A lysine on one helix of Fumarase D, our target, sat in the middle of this site, with acidic and aromatic side chains of an antibody Fv gathered around it. Everything I say about structures and binding comes from a model's predictions, and none of it was measured at the bench.

The target sequence: MKDRTYESITSEDEVCCIIGQAVIELSTEQQPVTKSTLALKLLSMADRDSDDERVLLYWIARKAINQPQYLVNQQQQWA

The starting Fv: VH: EVQLVQSGAEVKKPGASVKVSCKASGYKPTISFQYWVRQAPGQGLEWIGEIAPRFGVTNFNEKFKSRATLTVDTSTSTAYLELSSLRSEDTAVYYCAREDRPQYWGQGTLVTVSS VL: DIQMTQSPSSLSASVGDRVTITCKASQNIGYGLAWFQQKPGKAPKGLIRSYNKHGSGVPSRFSGSGSGTDFTLTISSLQPEDFATYYCQQILFDDYTFGQGTKVEIK

Co-folded model of the target and the binder:
């Protein structure tokens, strides 16, 4: 059983939820879901949020779309 | 108050390595996204790479990927850029910055590479 | 591989002038652009990011406009402290390319 900190688990889950929300917003606007449209949507979501810590999560989500190692299973990074 | 304080100027010979430090105060590095930028004398800005300490991963400009290493020591709140196999064209001022809050930059570290 | 081209490379202006700087991306970046200011001997600092979002403490005389490939930074009434070099940076794609800079000098 792997013991992860509550903060680490919560943040990873929240980033995934933010990406999911961006997908839903794109679909509602009848836009295709691509790396570019998703990255632009996440940037828009960051711009309308006043919480600086949530803005960090939007930025991480944007980077993870092109660089999934920001979210990918940290277990693979242990030897 | 957020501050980033970098290590002092360095003079190196070609083929050597340099390690520039960037000490953060006024925030915990795990809530931020750090990146490094350099500026050769009289030239523009060039992005080197980034580190997300919360997730323990890095991303680099392909130009630097084979020679650059980014780390963060969370116990001392200090980020490090190490650049190996130095060439004269690596002479530049090296800056650390918060990518998520881009008004916060270190003061710069001049690295001079000369024979 | 995204290239960012600024124009002009330099300009001379007087206090009180309206100054316009342009930045062109080699491909569509939406509104994924940031503007930075750098004074001589100092580190750069962020002015505006994304869709005209000002950084902390950035005066309202700075405004950004544009989307897609063509972007503009406007200083509505130039002040003595605004003489600096300005850089655009694309922030949508992973290579985070800067423009070559625009130097604003005292006329």
């Amino acid at each position: 059983m792997k013991d992860r900190t509550y903060e680490s688990i919560t943040s990873e889950d929240e980033v995934c939820c933010i990406i999911g929300q961006a997908v839903i917003e794109l679909s509602t606007e009848q836009q295709p879901v691509t790396k570019s449209t998703l990255a632009l949507k996440l940037l828009s979501m960051a711009d309308r949020d006043s919480d600086d810590e949530r803005v960090l999560l939007y930025w991480i989500a944007r980077k993870a779309i092109n660089q999934p190692q920001y979210l990918v299973n940290q277990q693979q990074q242990w030897a | 108050e957020v501050q980033l304080v970098q290590s002092g100027a360095e003079v190196k010979k070609p083929g050597a390595s340099v390690k520039v430090s960037c000490k953060a105060s006024g925030y915990k590095p795990t809530i931020s996204f750090q990146y490094w930028v350099r500026q050769a004398p009289g030239q523009g800005l060039e992005w080197i790479g980034e580190i997300a300490p919360r997730f323990g991963v890095t991303n680099f400009n392909e130009k630097f990927k084979s020679r650059a290493t980014l780390t963060v020591d969370t116990s001392t709140s200090t980020a490090y850029l190490e650049l190996s196999s130095l060439r004269s064209e690596d002479t530049a001022v090296y800056y650390c910055a918060r990518e998520d809050r881009p008004q916060y930059w270190g003061q710069g570290t001049l690295v001079t590479v000369s024979s | 591989d995204i290239q960012m081209t600024q124009s002009p490379s330099s300009l001379s202006a007087s206090v009180g002038d309206r100054v316009t700087i342009t930045c062109k991306a080699s491909q569509n970046i939406g509104y994924g652009l940031a503007w930075f200011q750098q004074k001589p001997g100092k580190a750069p600092k962020g002015l505006i990011r994304s869709y005209n979002k000002h950084g902390s403490g950035v005066p309202s005389r700075f405004s950004g406009s544009g989307s897609g490939t063509d972007f503009t930074l406007t200083i509505s009434s130039l002040q003595p402290e605004d003489f600096a070099t300005y850089y655009c940076q694309q922030i949508l794609f992973d290579d985070y390319t800067f423009g070559q800079g625009t130097k604003v000098e005292i006329k």

Numbering runs sequentially along each chain. Antibody residues are marked heavy or light, and unmarked residues belong to the target.

That lysine was K63. At the start, it formed salt bridges with heavy E50 and heavy E99 and a hydrogen bond with light Y96. Heavy F33 lay across L56, I60, K63 and Y70, while light Y31 and light L92 rested on L40. Each round was built on the best design so far, the working design, and compared with it.

## Round 1

With heavy E50Y/F55I/E99Y and light F93D, predicted binding stayed about level, so the starting Fv remained the working design. The tyrosines gave up the heavy chain's salt bridges to K63, but light D94 formed one, which may have compensated. Heavy I55 still touched I60, without the old backbone hydrogen bond to Q74.

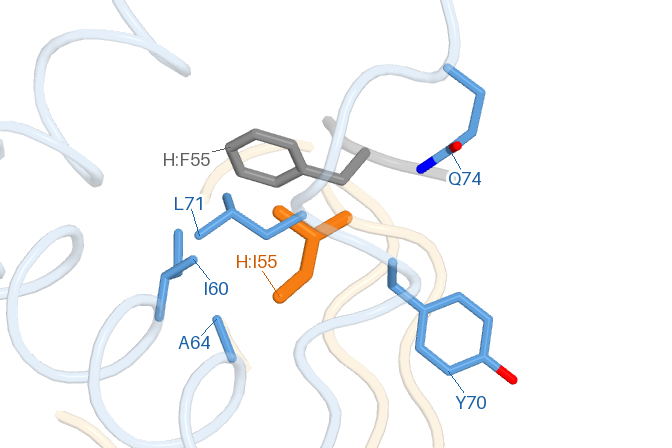
Heavy F55I near I60, Y70 and Q74, with the old side chain gray, the new one orange and target residues blue. In every panel, a dashed line is a polar contact in that particular model; the text follows the consensus of the predictions, so the two can differ.

## Round 2

Heavy E50M/V57S was expected to hurt, and was dropped. Heavy E50 had engaged K63 and Y70, and heavy V57 had leaned on Y70. The variant could not be placed reliably, so lost charge pairing and lost nonpolar contact are only possible explanations.

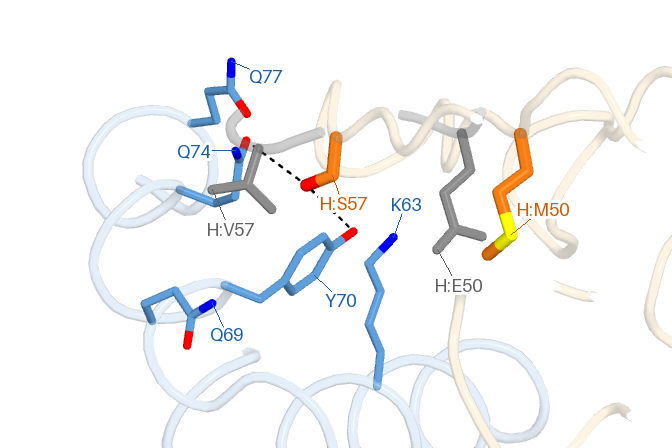
Heavy E50M/V57S with K63, Q69 and Y70.

## Round 3

The modelled interface improved with heavy F55N and light L92V, and this became the working design. In CDR-H2, heavy N55 left I60, hydrogen-bonded to the Y70 backbone and lay along N73, Q74 and Q77. A small amide plausibly suited that polar stretch. Light V92 kept L40 and added S36. Either substitution could have been responsible.

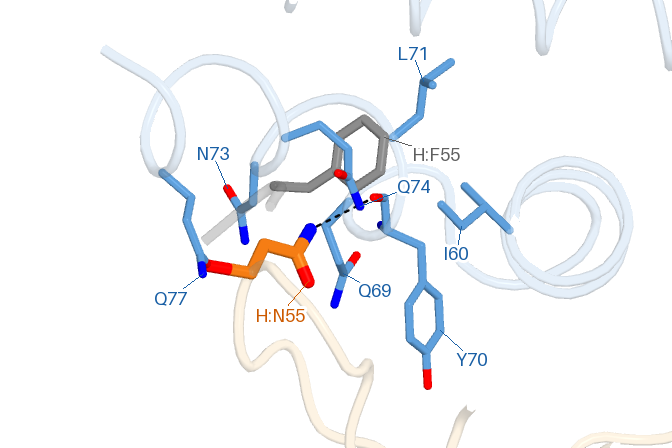
Heavy F55N among I60, Y70, N73, Q74 and Q77.

## Round 4

Heavy A52L left computed binding essentially unchanged and was not kept. The longer CDR-H2 side chain reached I60 as well as Y70. However, heavy P53 lost L56 and heavy N59 lost its hydrogen bond to Q67, so gains and losses may have cancelled.

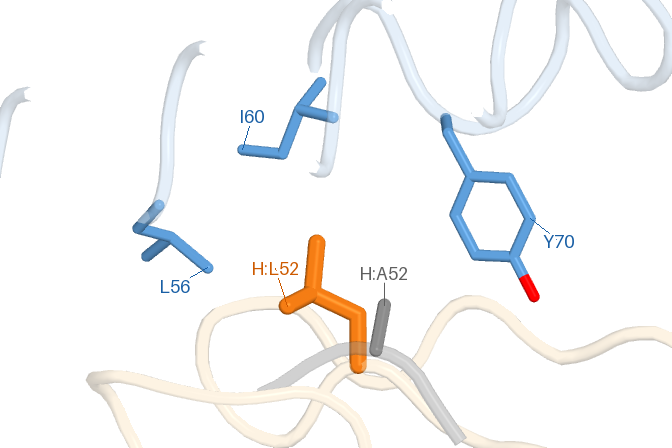
Heavy A52L beside L56, I60 and Y70.

## Round 5

Computed binding went down with heavy D100L, in CDR-H3, and the working design stood. Leucine added V55 to the aspartate's contact with W59, and heavy R101 formed a salt bridge with D52, though heavy I31 lost touch with D52. These mostly favorable-looking changes did not explain the decline.

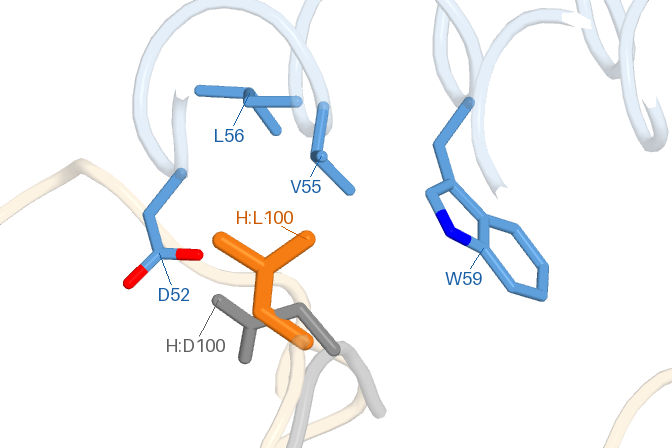
Heavy D100L near V55 and W59, with the old binder laid onto the new pose.

## Round 6

The light G32Y variant was predicted to bind more weakly and was set aside. This CDR-L1 glycine had only grazed L40, whereas tyrosine lay against L43 and hydrogen-bonded to D47 and the S44 backbone. But light I91 lost its backbone hydrogen bond to R62, and light V92 left S36. Fitting the ring may have disturbed CDR-L3.

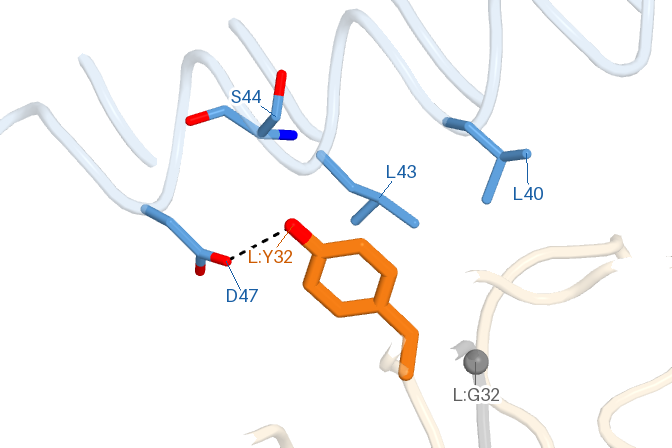
Light G32Y near L43, S44 and D47, with the old binder laid onto the new pose.

## Round 7

Heavy F33L/E50D/N55H with light Y51L made the modelled interface deteriorate, and none was retained. The pose shifted. Heavy L33 held only W59 of the broad patch the phenylalanine had covered, heavy H55 turned from the Y70 backbone toward S11 and I60, and light L51 lost S44. Heavy D50 still paired with K63, but heavy E99 did not. The blame could not be assigned to any one substitution.

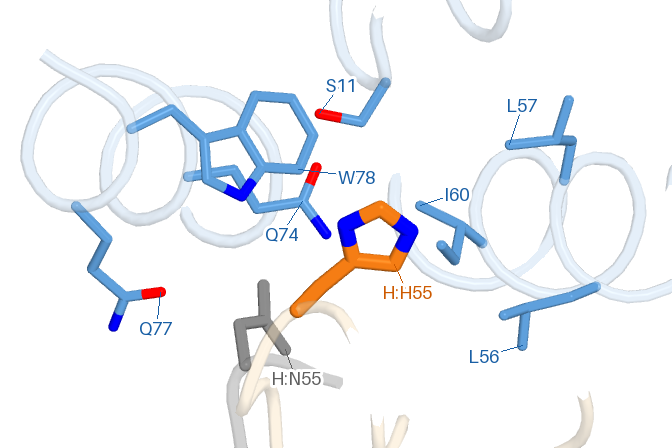
Heavy N55H with S11, I60, Q74 and Q77.

## Round 8

For heavy D100G, computed binding fell, and the aspartate stayed. Glycine scarcely reached W59, although heavy R101 again paired with D52. Since leucine had also hurt, lost bulk could not be the whole story. Perhaps the aspartate helped shape CDR-H3 in this pose.

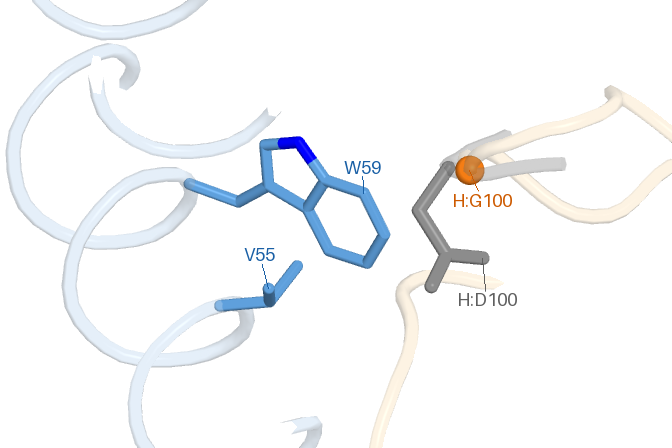
Heavy D100G beside V55 and W59.

## Round 9

Combining heavy A52L/D100L with light G32Y/Y51A gave a design predicted to bind more tightly, which took over as the working design. The pose shifted. Light Y32 lay on L40 and L43 and hydrogen-bonded to D47 and the L43 and S44 backbone. Heavy L52 spanned I60 and Y70, heavy R101 reached D52 and V55, and heavy E99 let go of K63. Neither heavy L100 nor light A51 held a steady contact.

Notice that three of these substitutions had been neutral or harmful alone. Removing the CDR-L2 tyrosine, light Y51, from S44 may have made room for light Y32, but that was never tested separately.

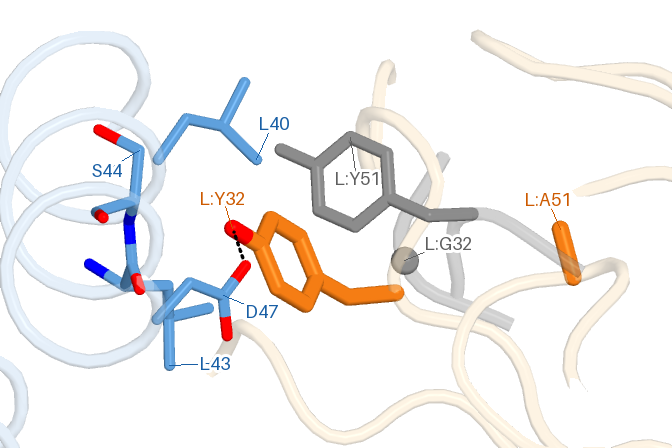
Light G32Y/Y51A near L40, L43, S44 and D47, with the old binder laid onto the new pose.

## Round 10

Light V92F was expected to hurt, so the valine remained. It had nestled against L40 and L43, while phenylalanine kept only the backbone hydrogen bond to R62. Heavy-chain packing on K63, Y70 and W59 also thinned. The ring was probably too bulky for this CDR-L3 position.

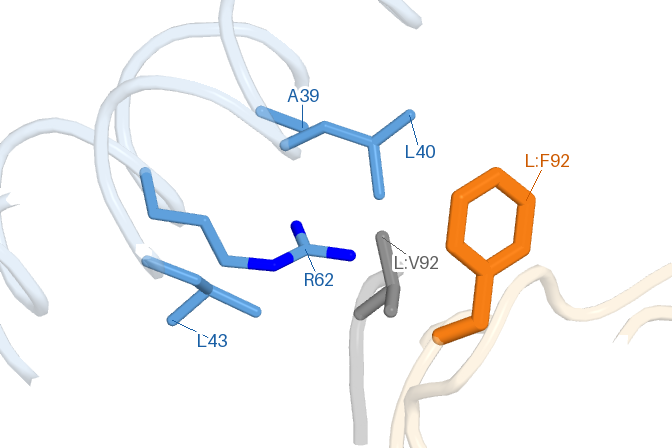
Light V92F among A39, L40, L43 and R62.

## Round 11

Predicted binding hardly moved with heavy R101N, which was not adopted. Arginine had paired with D52, touched V55 and hydrogen-bonded to the A46 backbone, and asparagine did none of this. Those contacts apparently added little, perhaps because water competes well for an exposed salt bridge.

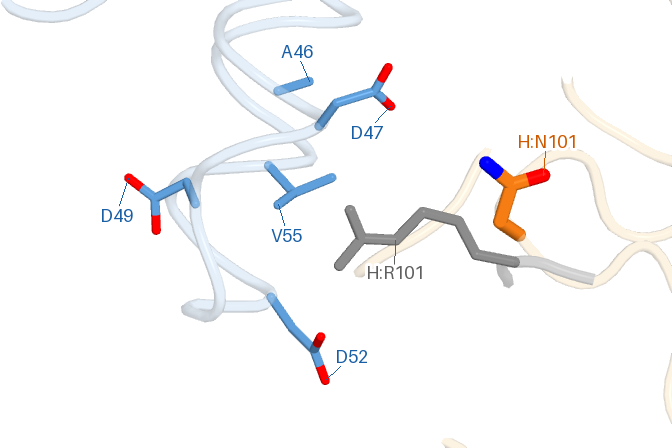
Heavy R101N near A46, D52 and V55.

## Round 12

Heavy R54F/N55S was expected neither to help nor to hurt, and the working design held. Heavy F54 exchanged a hydrogen bond to S11 for contact with L56 and I60 and a backbone hydrogen bond to Q77. Heavy S55 lost the bond to the Y70 backbone. New nonpolar contact may have offset the polar losses.

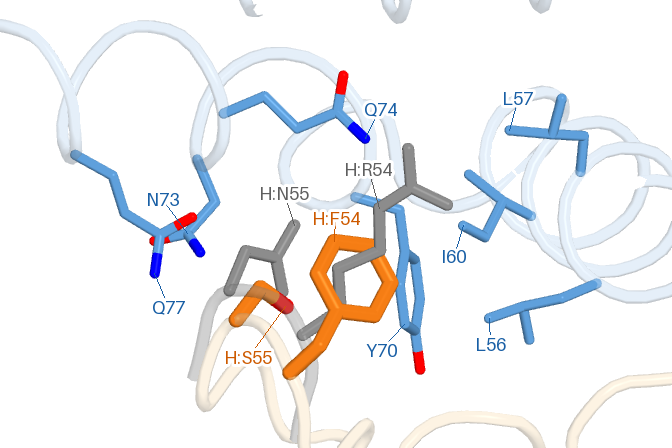
Heavy R54F/N55S with L56, I60, Y70 and Q77.

## Round 13

With heavy F33W/L52Y/R101S and light V92W, the design was predicted to bind much more weakly and was discarded. No trustworthy pose emerged. Larger aromatics had replaced residues already fitted against the I60 and Y70 patch and against L40 and L43, so crowding was a plausible cause.

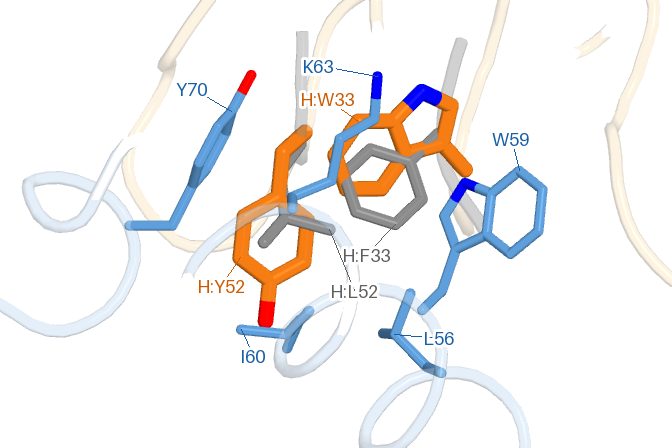
Heavy F33W/L52Y near W59, I60, K63 and Y70.

## Round 14

Heavy R101E, a charge reversal, made no real difference to computed binding and was not carried forward. Glutamate lost all the arginine's contacts. Elsewhere, heavy E99 regained K63, and heavy R54 traded S11 for a salt bridge with E53. Like the asparagine, this suggested that the D52 pairing was dispensable.

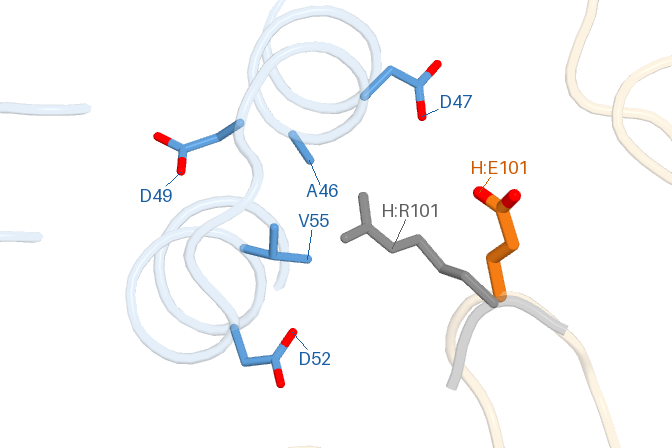
Heavy R101E near D47, D49, D52 and V55.

## Round 15

Computed binding dropped sharply for heavy E50M/E99V with light G30L/V92F, and the set was abandoned. The model found no convincing pose. Both heavy-chain acids near K63 were gone, and bulk had been added beside L40. Light V92F had already hurt alone, but the shares of the others were unknown.

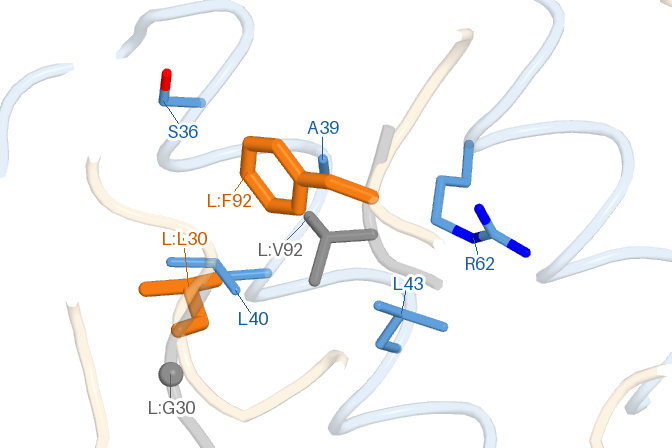
Light G30L/V92F near L40, L43 and R62, with the variant laid onto the earlier design's pose.

## Round 16

Heavy V57A was predicted to bind more tightly and became the working design. Alanine touched Q69 and Y70 just as valine had, and light D94 gained a hydrogen bond to Q67. The smaller side chain may have let CDR-H2 settle more comfortably, though the contacts revealed little.

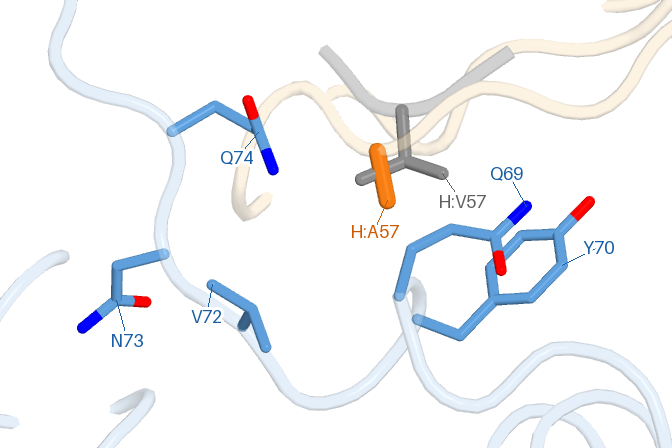
Heavy V57A beside Q69 and Y70.

## Round 17

The modelled interface deteriorated with heavy F33I/L100F, which was not kept. Heavy I33 retained only K63, abandoning L56, W59, I60 and Y70. Heavy L100 had by then settled on V55, L56 and W59, and phenylalanine there traded L56 for D52. As in round 7, losing the CDR-H1 ring was a likely but unisolated cause.

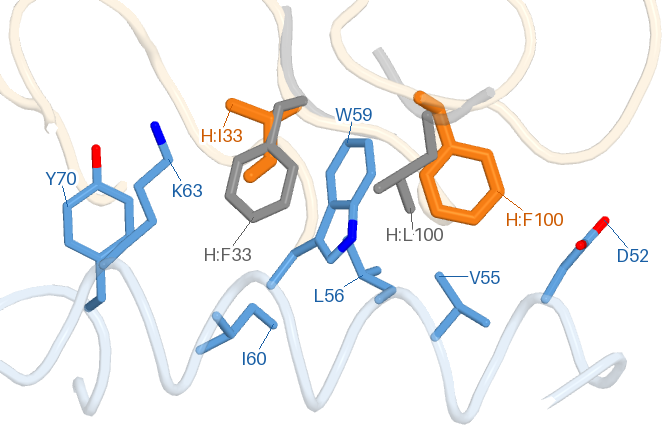
Heavy F33I/L100F with L56, W59, I60, K63 and Y70.

## What the target wants

The best design came from round 16 and carried heavy A52L/F55N/V57A/D100L with light G32Y/Y51A/L92V. It was predicted to bind far more tightly than the start, with moderate confidence in the modelled interface.

The final Fv: VH: EVQLVQSGAEVKKPGASVKVSCKASGYKPTISFQYWVRQAPGQGLEWIGEILPRNGATNFNEKFKSRATLTVDTSTSTAYLELSSLRSEDTAVYYCARELRPQYWGQGTLVTVSS VL: DIQMTQSPSSLSASVGDRVTITCKASQNIGYYLAWFQQKPGKAPKGLIRSANKHGSGVPSRFSGSGSGTDFTLTISSLQPEDFATYYCQQIVFDDYTFGQGTKVEIK

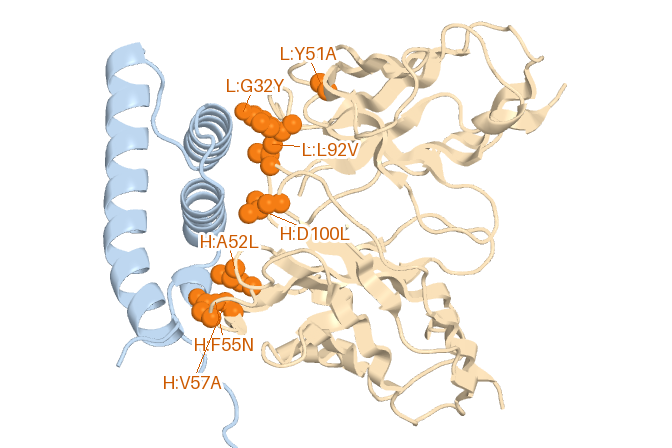
The whole final complex, with the target pale blue, the binder pale orange and side chains that differ from the start as orange spheres.

The predictions favored covering the nonpolar face formed by V55, L56, W59, I60 and Y70, with phenylalanine at heavy 33 in the center and leucines at heavy 52 and 100 on either side. K63 was met by an acid at heavy 50 and the hydroxyl of light Y96. From Q69 to Q74, small residues were preferred: alanine at heavy 57, and asparagine at heavy 55 for backbone hydrogen bonds.

Against L40 and L43, the predictions favored a compact valine at light 92, with tyrosine at light 32 reaching D47. That tyrosine and the two leucines paid off only in a set that included alanine at light 51. Heavy 101 tolerated positive, neutral and negative side chains.

The things to avoid, on these predictions, were aromatic bulk at light 92 and, less certainly because other substitutions came along, replacing heavy F33 or leaving K63 without an acidic partner.